Tuning a minibinder against an Aha1-like domain

The starting design is an 86-residue helical minibinder that meets its target mainly through helix 4, with helices 1 and 2 on the flanks. The target is an Activator of Hsp90 ATPase homologue 1/2-like C-terminal domain-containing protein from the Terrabacteria group, possibly just one domain of it.

Target sequence: MTSSPTIAIDQFFPYPPAHVWRALTDPGLLARWLMPNDFQLKVGHRFTFKGTPMPQVNFSGIVQCEVLNFEIERTLSYSWMDHSGENDLRSTVTWRLEPEGQGTHLFLEHSGFDPAHPLHQLSYRIMSGGWGRLVRQLAETLAADDNVPTSTDNK

Starting binder: QRFNFAEEALENPDVARDFLREHRDDFREFAAIVAERFNVEIELEPDDDDSDVRAFQLIADMGGAAASLLGLFLSFLEFFTGEGQQ

Modelled complex:
Amino acid sequence: MTSSPTIAIDQFFPYPPAHVWRALTDPGLLARWLMPNDFQLKVGHRFTFKGTPMPQVNFSGIVQCEVLNFEIERTLSYSWMDHSGENDLRSTVTWRLEPEGQGTHLFLEHSGFDPAHPLHQLSYRIMSGGWGRLVRQLAETLAADDNVPTSTDNK
Amino acid sequence: QRFNFAEEALENPDVARDFLREHRDDFREFAAIVAERFNVEIELEPDDDDSDVRAFQLIADMGGAAASLLGLFLSFLEFFTGEGQQ
Repeated sequence: MTSSPTIAIDQFFPYPPAHVWRALTDPGLLARWLMPNDFQLKVGHRFTFKGTPMPQVNFSGIVQCEVLNFEIERTLSYSWMDHSGENDLRSTVTWRLEPEGQGTHLFLEHSGFDPAHPLHQLSYRIMSGGWGRLVRQLAETLAADDNVPTSTDNK
Repeated sequence: QRFNFAEEALENPDVARDFLREHRDDFREFAAIVAERFNVEIELEPDDDDSDVRAFQLIADMGGAAASLLGLFLSFLEFFTGEGQQ
């Protein structure tokens, strides 16, 4: 039995779990820090994240996803599938929120990379470095959303 | 303005050269994977940015699955490392 490598990141945010949850589940907020999307909080809902296409190399930029499970303000899991060039990545992104004082400790796990697949190993390394940056963008989005509907933050 | 550095690299060899210099090890690993998977020869000279650009163009010109993998590779680097943003 071989375990797959798993990306694991955690970060504290000085906002209640409901606030952080909105940034993970509202399509408009998701689009600000992650990617444009048609997410809906419904188990079995299939949606996409739409990255930048590159027609010159027939790259669509599309990540195909399906909501796997959730518990309001606690956990959200969806598949993250990329079929570009027959890469055949079938992975899972899991978010977990734990109340901590007046704030939230957020955990991200991205799993399902095949250790025997060289492209998956390369993807794992690149994405491991990148999720940290994306969580910083999430922090910026949370700060802006604290001033609903508009933020006065300088970014 | 948002700037798609990866897309520009596909159309401009000087942009490609700068991009590949910043990601040389990852690109060369990617190129080796493509070479093996598609049974093609891809020449990479040590410390030679021009050979990297030639490999990049070759993979793009192969089309099909190889080109789509190049698109994925570029997208991952730009999106997850933040290059092309500032």

Helix 4 runs from the target loops around V57 and G85 to a hydrophobic patch that includes target M35, M127 and L134. Helix 1 lies against target M54, Q56 and V57, while helix 2 reaches target L119, L122 and R125. All structures and changes in binding here are computed, not measured. Each round modifies the incumbent, meaning the best design so far.

Round 1 tries R37H+G71W, and its predicted hold on the target is far looser than the incumbent's. Binder R37 normally hydrogen-bonds to the backbone of target G85 and E86, while G71 grazes target M54, V57 and F59. The variant cannot be placed reliably. Tryptophan may crowd that loop, though losing the arginine could also matter.

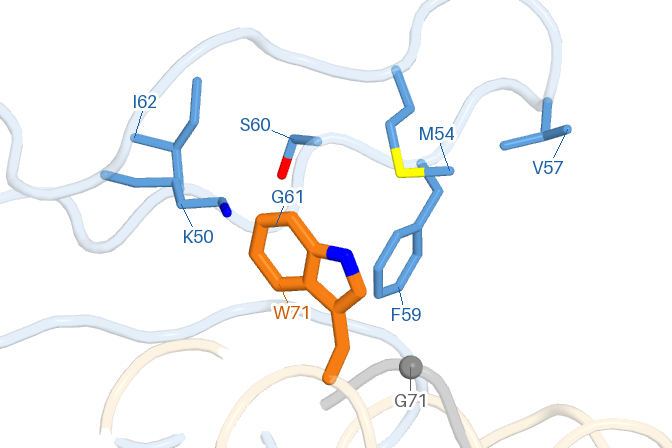
G71W near target M54, V57 and F59, with the old residue gray, the new one orange and target residues blue. Throughout, dashed lines are the polar contacts of just the one model drawn; the text follows the consensus of the predictions, so the two can differ.

In round 2, binding under E29Q+A67V+L72V is predicted to be impaired. Binder L72 spans target F59, D82, S84 and N87, but the shorter valine reaches only F59. Q29 trades a salt bridge to target R125 for a hydrogen bond. V67 stays on target V57, although binder S68 loses its backbone-to-backbone bond there. Underfilling at position 72 is one plausible cost.

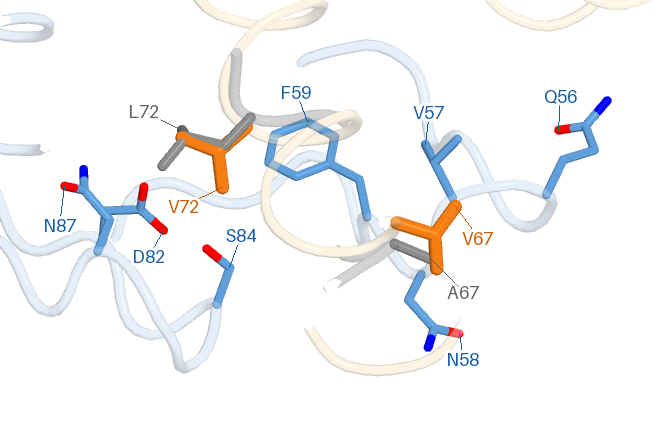
L72V and A67V with target V57, F59, D82, S84 and N87.

Round 3, L10R+S75D+G82L, is expected to give a far worse binder. In the incumbent, L10 rests on target M54, Q56 and V57, S75 on target F59, and G82 just brushes target R133. No dependable pose emerges, so it is only an inference that new charges beside nonpolar side chains cost too much to strip of water.

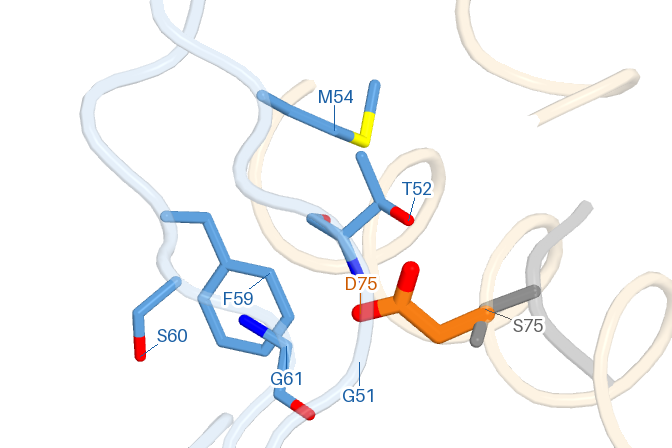
S75D beside target T52, M54 and F59.

Round 4 brings A6S+A65S+A67D, and the modelled association is disfavored relative to the incumbent. S6 keeps alanine's contact with target M54, and S65 exchanges packing on target G85 for a hydrogen bond to E86. D67 still lies on target V57, which offers a carboxylate no partner. That mismatch may contribute, as may the lost bond from binder S68 to target N58.

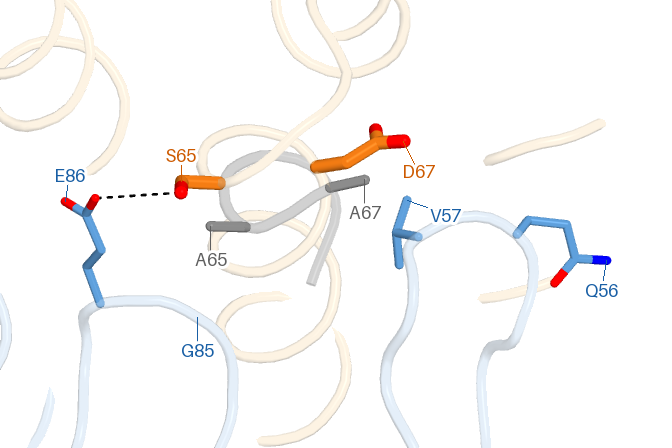
A67D and A65S with target Q56, V57, G85 and E86.

Round 5, E11D+D26R+A65V, amounts to a predicted setback. D11 retains the hydrogen bond to target Q56. R26 gives up target L122 and the R125 salt bridge to lie on target I126. V65 shifts from target G85 to E86, whose backbone loses its bond to binder R37. Repulsion near target R125 and extra bulk against the loop are both possible causes.

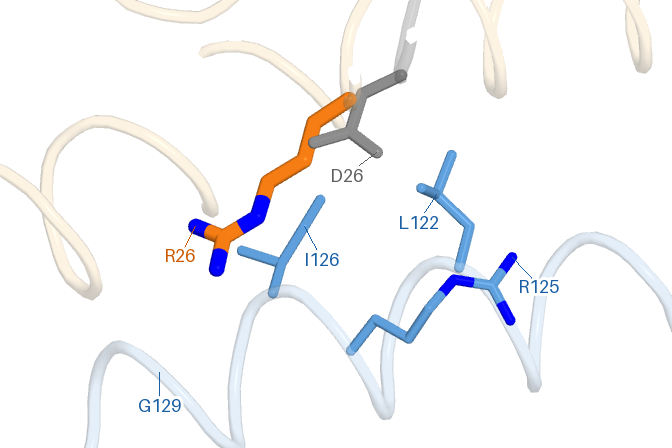
D26R with target L122, R125 and I126.

In round 6, binding after E11D+F73L+S75N is computed to be about unchanged. D11 again bonds to target Q56, and N75 sits on target F59 as serine does. L73 largely withdraws from target L122 and I126, but helix 2 picks up contacts with both, which may compensate. The substitutions are not kept.

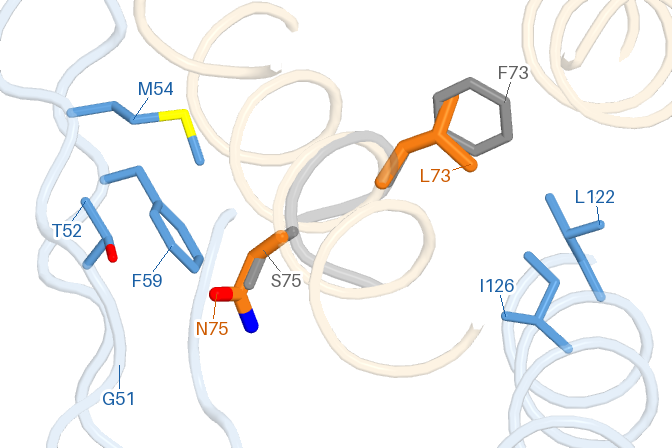
S75N and F73L with target F59, L122 and I126.

Round 7 tests D26S+L69V, whose predicted grip is looser than the incumbent's. S26 loses the salt bridge to target R125 and most of its contact with target L122. V69 keeps target G85 and L119 but falls short of N87, and binder R37 loses its bond to the target E86 backbone. Leucine's reach may suit this loop better, though neither substitution is tested alone.

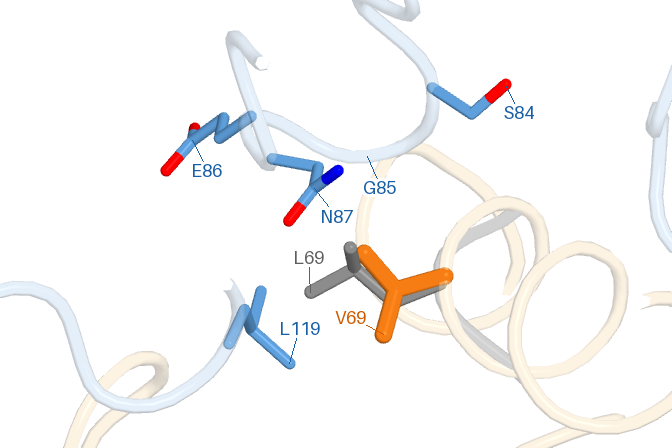
L69V with target G85, N87 and L119.

In round 8, binding under G71Y+F80I is predicted to be severely impaired. Binder F80 normally nestles among target I126, M127, G130, W131 and L134, and the variant has no trustworthy pose to compare. Branched isoleucine may fill that pocket poorly. As in round 1, a large ring also replaces G71, where there may be little room.

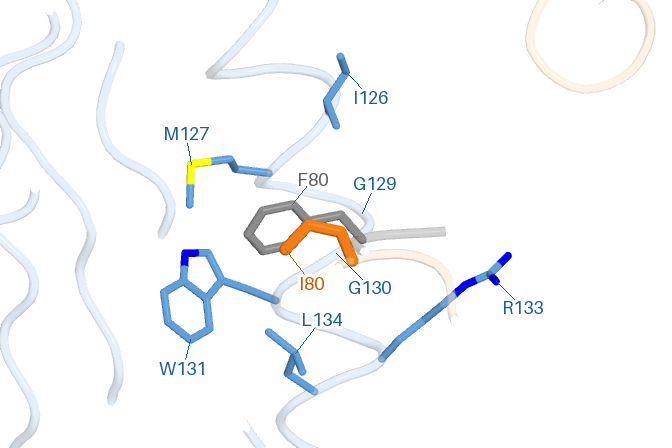
F80I among target I126, M127, G130, W131 and L134.

Round 9, R37M+F73M+L74I, is modelled as a roughly neutral change. M37 swaps arginine's bonds to target G85 and E86 for nonpolar contact with target L119. M73 lets go of target L122 and I126, while I74 stays on target M54. Neither R37 nor F73 appears indispensable, which points suspicion toward G71W in round 1. The starting design remains the incumbent.

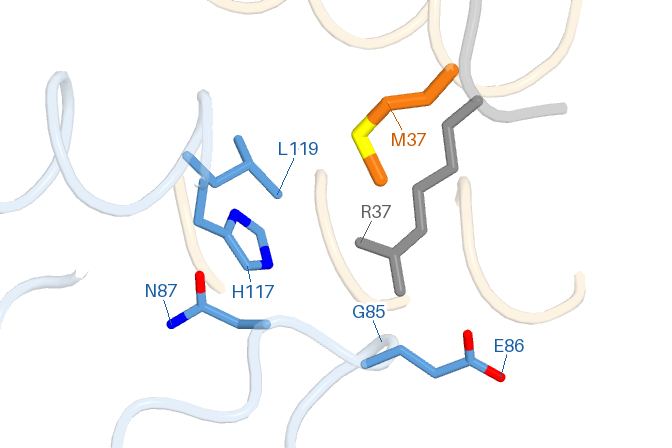
R37M with target G85, E86 and L119.

Round 10 brings L10F+L72Y, and the predicted association is favored over the incumbent's. F10 covers target M54, Q56 and V57, as leucine does. Y72 keeps contact with target F59, D82 and N87 and adds a hydrogen bond to target S123. A ring tipped with a hydroxyl plausibly suits this partly aromatic, partly polar site, though F10 may share the credit. Binder S68 and S75 also gain bonds to the target backbone, while E11 loses its bond to target Q56. Both substitutions are carried forward.

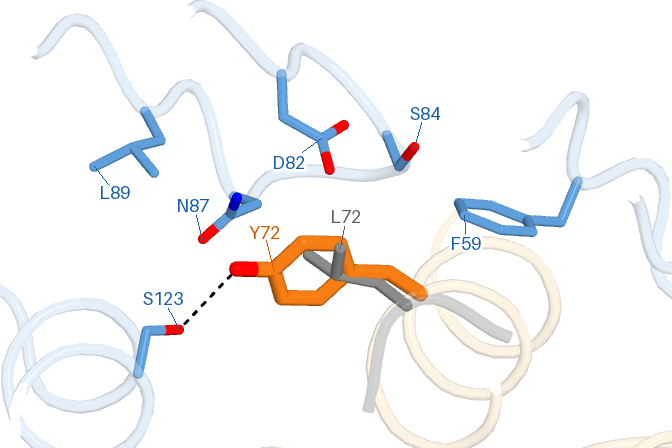
L72Y with target F59, D82, N87 and S123.

Round 11 adds D26Y+A60H+F79M, and the computed hold is looser than the new incumbent's. Y26 keeps target L122 and I126 without the R125 salt bridge, and H60 hardly reaches the target. M79 retains target M35 and the backbone bond to target R133 but loses L34 and L134. Phenylalanine's broad face may bridge that patch better than a slender methionine.

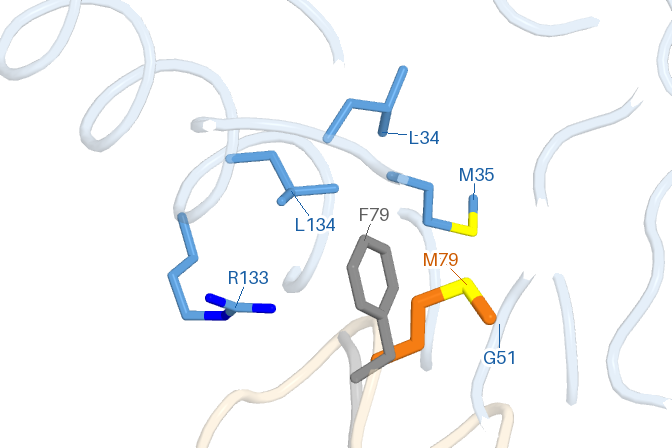
F79M with target L34, M35, R133 and L134.

In round 12, predicted binding after I33Q+F80Y is sharply reduced. Binder I33 normally leans on target P118, and F80 occupies the pocket lined by target I126, M127 and L134. The model cannot settle on a placement for the variant. Both substitutions add polarity at nonpolar sites, and an unpaired hydroxyl in that pocket could be costly.

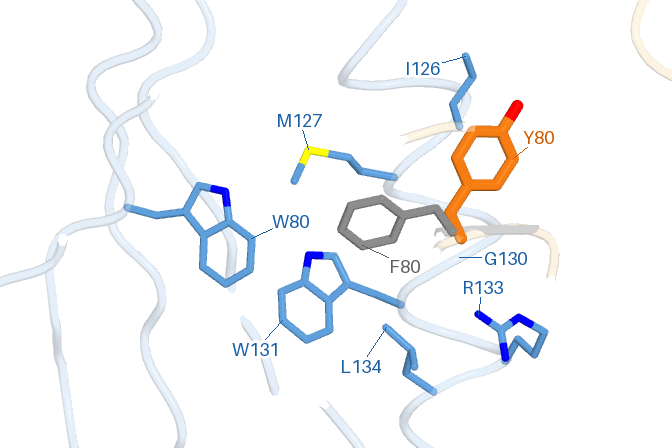
F80Y, laid onto the earlier design's pose, with target M127, W131 and L134.

Round 13 tries L69Q+F79Y, and the modelled hold is far looser than the incumbent's. Q69 keeps leucine's contacts with target G85, N87 and L119 and bonds to the backbone of target S84. Y79 stays on target M35 and L134 and bonds to the target L34 backbone, but loses the bond to target R133. These contacts do not explain so large a drop. Perhaps the new bonds fail to repay burying polar groups.

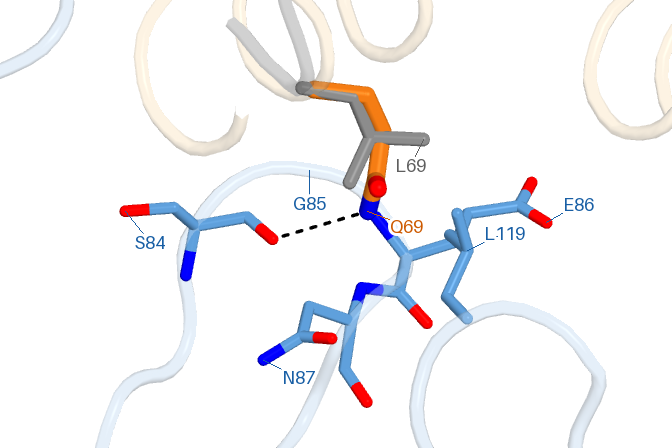
L69Q with target S84, G85, N87 and L119.

In round 14, binding under E7N+F10L+A67L is predicted to be strongly impaired. N7 gains a bond to the backbone of target P53, but the restored L10 touches only target M54, leaving Q56 and V57. L67 remains on target V57. Since the starting design's L10 does reach V57, the bulkier residue at 67 may be disturbing the fit around this loop.

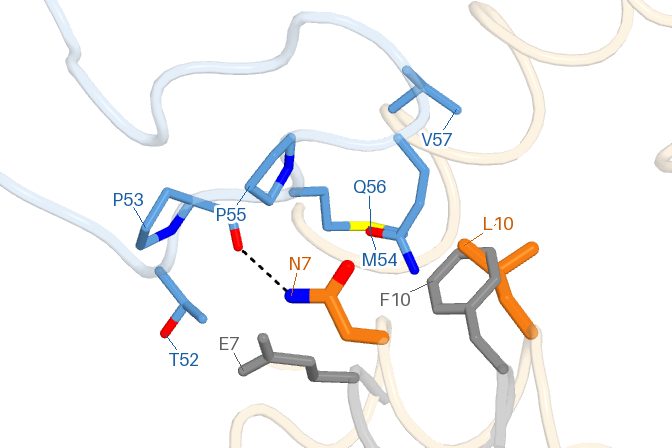
F10L and E7N with target P53, M54, Q56 and V57.

Round 15, Y72H+G82D, is expected to give a worse binder. H72 stays on target F59 and hydrogen-bonds to target D82, but loses target N87 and the bond to S123. The binder's new aspartate forms salt bridges with target R133 and R136. Such pairs often earn little when exposed to water, and may not offset the loss of tyrosine's reach.

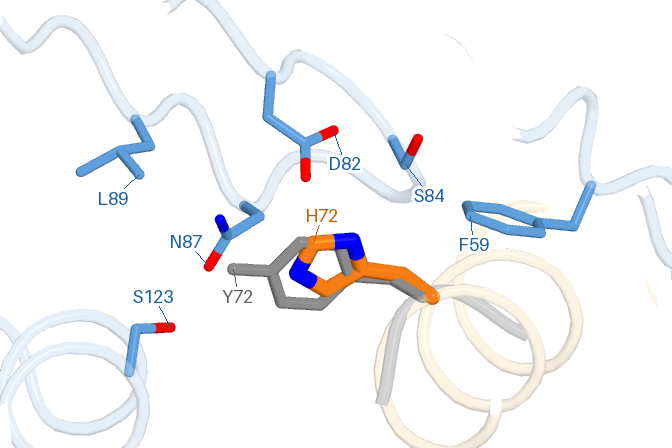
Y72H with target F59, D82, N87 and S123.

Round 16 brings A6G+L69R+F76W, and the computed association is disfavored relative to the incumbent. Position 6 stays marginal, and R69 gains a salt bridge to target E86 while losing N87. W76 leaves phenylalanine's place on target S123, I126 and M127 for target M35, F59 and V63, bonding to target D82. The move suggests that tryptophan is too large for the original site.

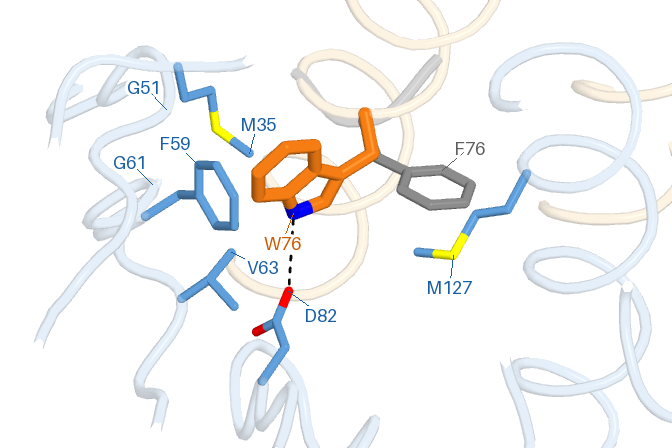
F76W with target M35, F59, V63, D82 and M127.

Round 17, E7D+I33L, comes out as a large predicted setback. D7 turns a glancing contact into a hydrogen bond with target Q56, and L33 touches target L119 as well as P118. Binder S75 loses its bond to the backbone of target T52, but the contacts give no convincing reason why such conservative substitutions cost so much.

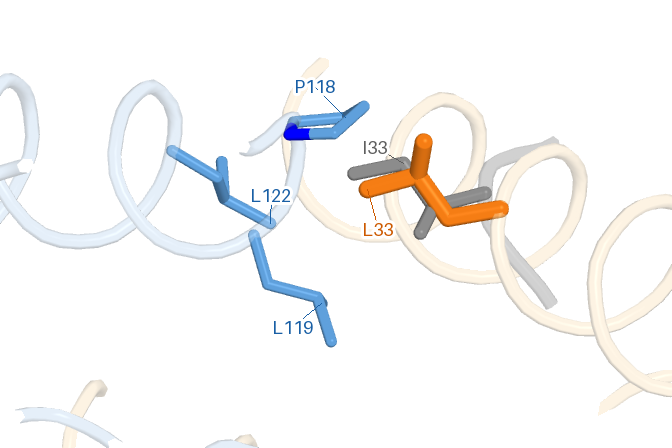
I33L with target P118, L119 and L122.

In round 18, predicted binding after D26L+F38Y+F76L is improved, and the variant becomes the incumbent. L76 keeps target S123, I126 and M127 with less bulk. L26 rests on target I126, giving up L122 and the R125 salt bridge, and Y38 only skims target G85. Meanwhile binder F30 regains target L122, F73 meets target I126, and Y72 bonds to target N87, although S68 and S75 lose the bonds gained in round 10. Better nonpolar packing along the target helix is a reasonable reading, but no single substitution can be credited.

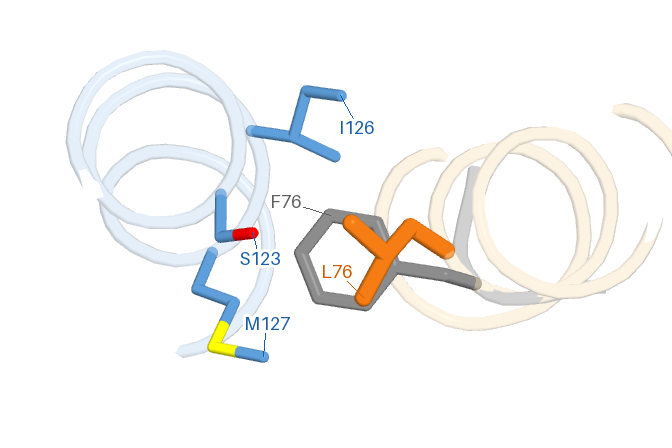
F76L with target S123, I126 and M127.

The best design overall carries L10F+D26L+F38Y+L72Y+F76L. It is predicted to bind far better than the start, with a confidently modelled interface.

Final binder: QRFNFAEEAFENPDVARDFLREHRDLFREFAAIVAERYNVEIELEPDDDDSDVRAFQLIADMGGAAASLLGYFLSLLEFFTGEGQQ

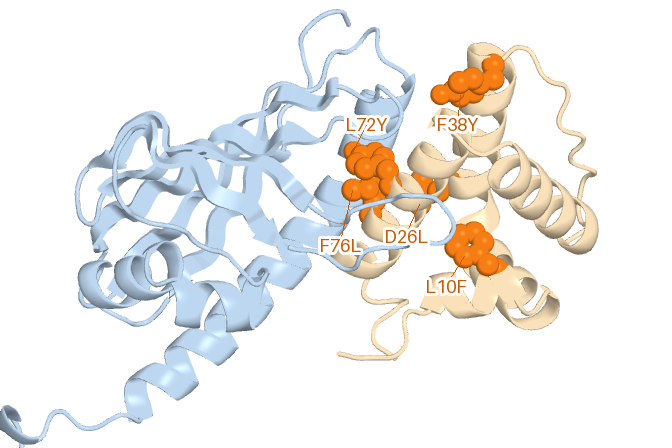
The final complex, with the target pale blue, the binder pale orange and side chains that differ from the start as orange spheres.

For this target, the predictions favor a mostly nonpolar helix 4 with carefully sized side chains. That means phenylalanine at binder 79 and 80 for the patch around target M35, M127 and L134, leucine at 76 against target I126 and M127, and leucine at 69 between target G85 and L119. At binder 72 they favor tyrosine, which lies on target F59 while bonding to target N87 and S123. On the flanks, the favored design has F10 against target Q56 and V57, and L26, F30 and I33 along the target helix from P118 to I126. Binder E29 keeps a salt bridge to target R125, whereas the one from position 26 is dispensable. Binder positions 37, 73 and 74 tolerate some change.

The predictions disfavor designs with large rings at binder 71, larger replacements for alanine at 65 or 67, tryptophan at 76, charge at 10 or 75, or polar groups at 33, 69, 79 and 80. Because substitutions always come in groups here, each of these preferences is an inference. Several variants gain hydrogen bonds or salt bridges and still lose predicted affinity, so polar contacts look most useful where they also preserve the packing.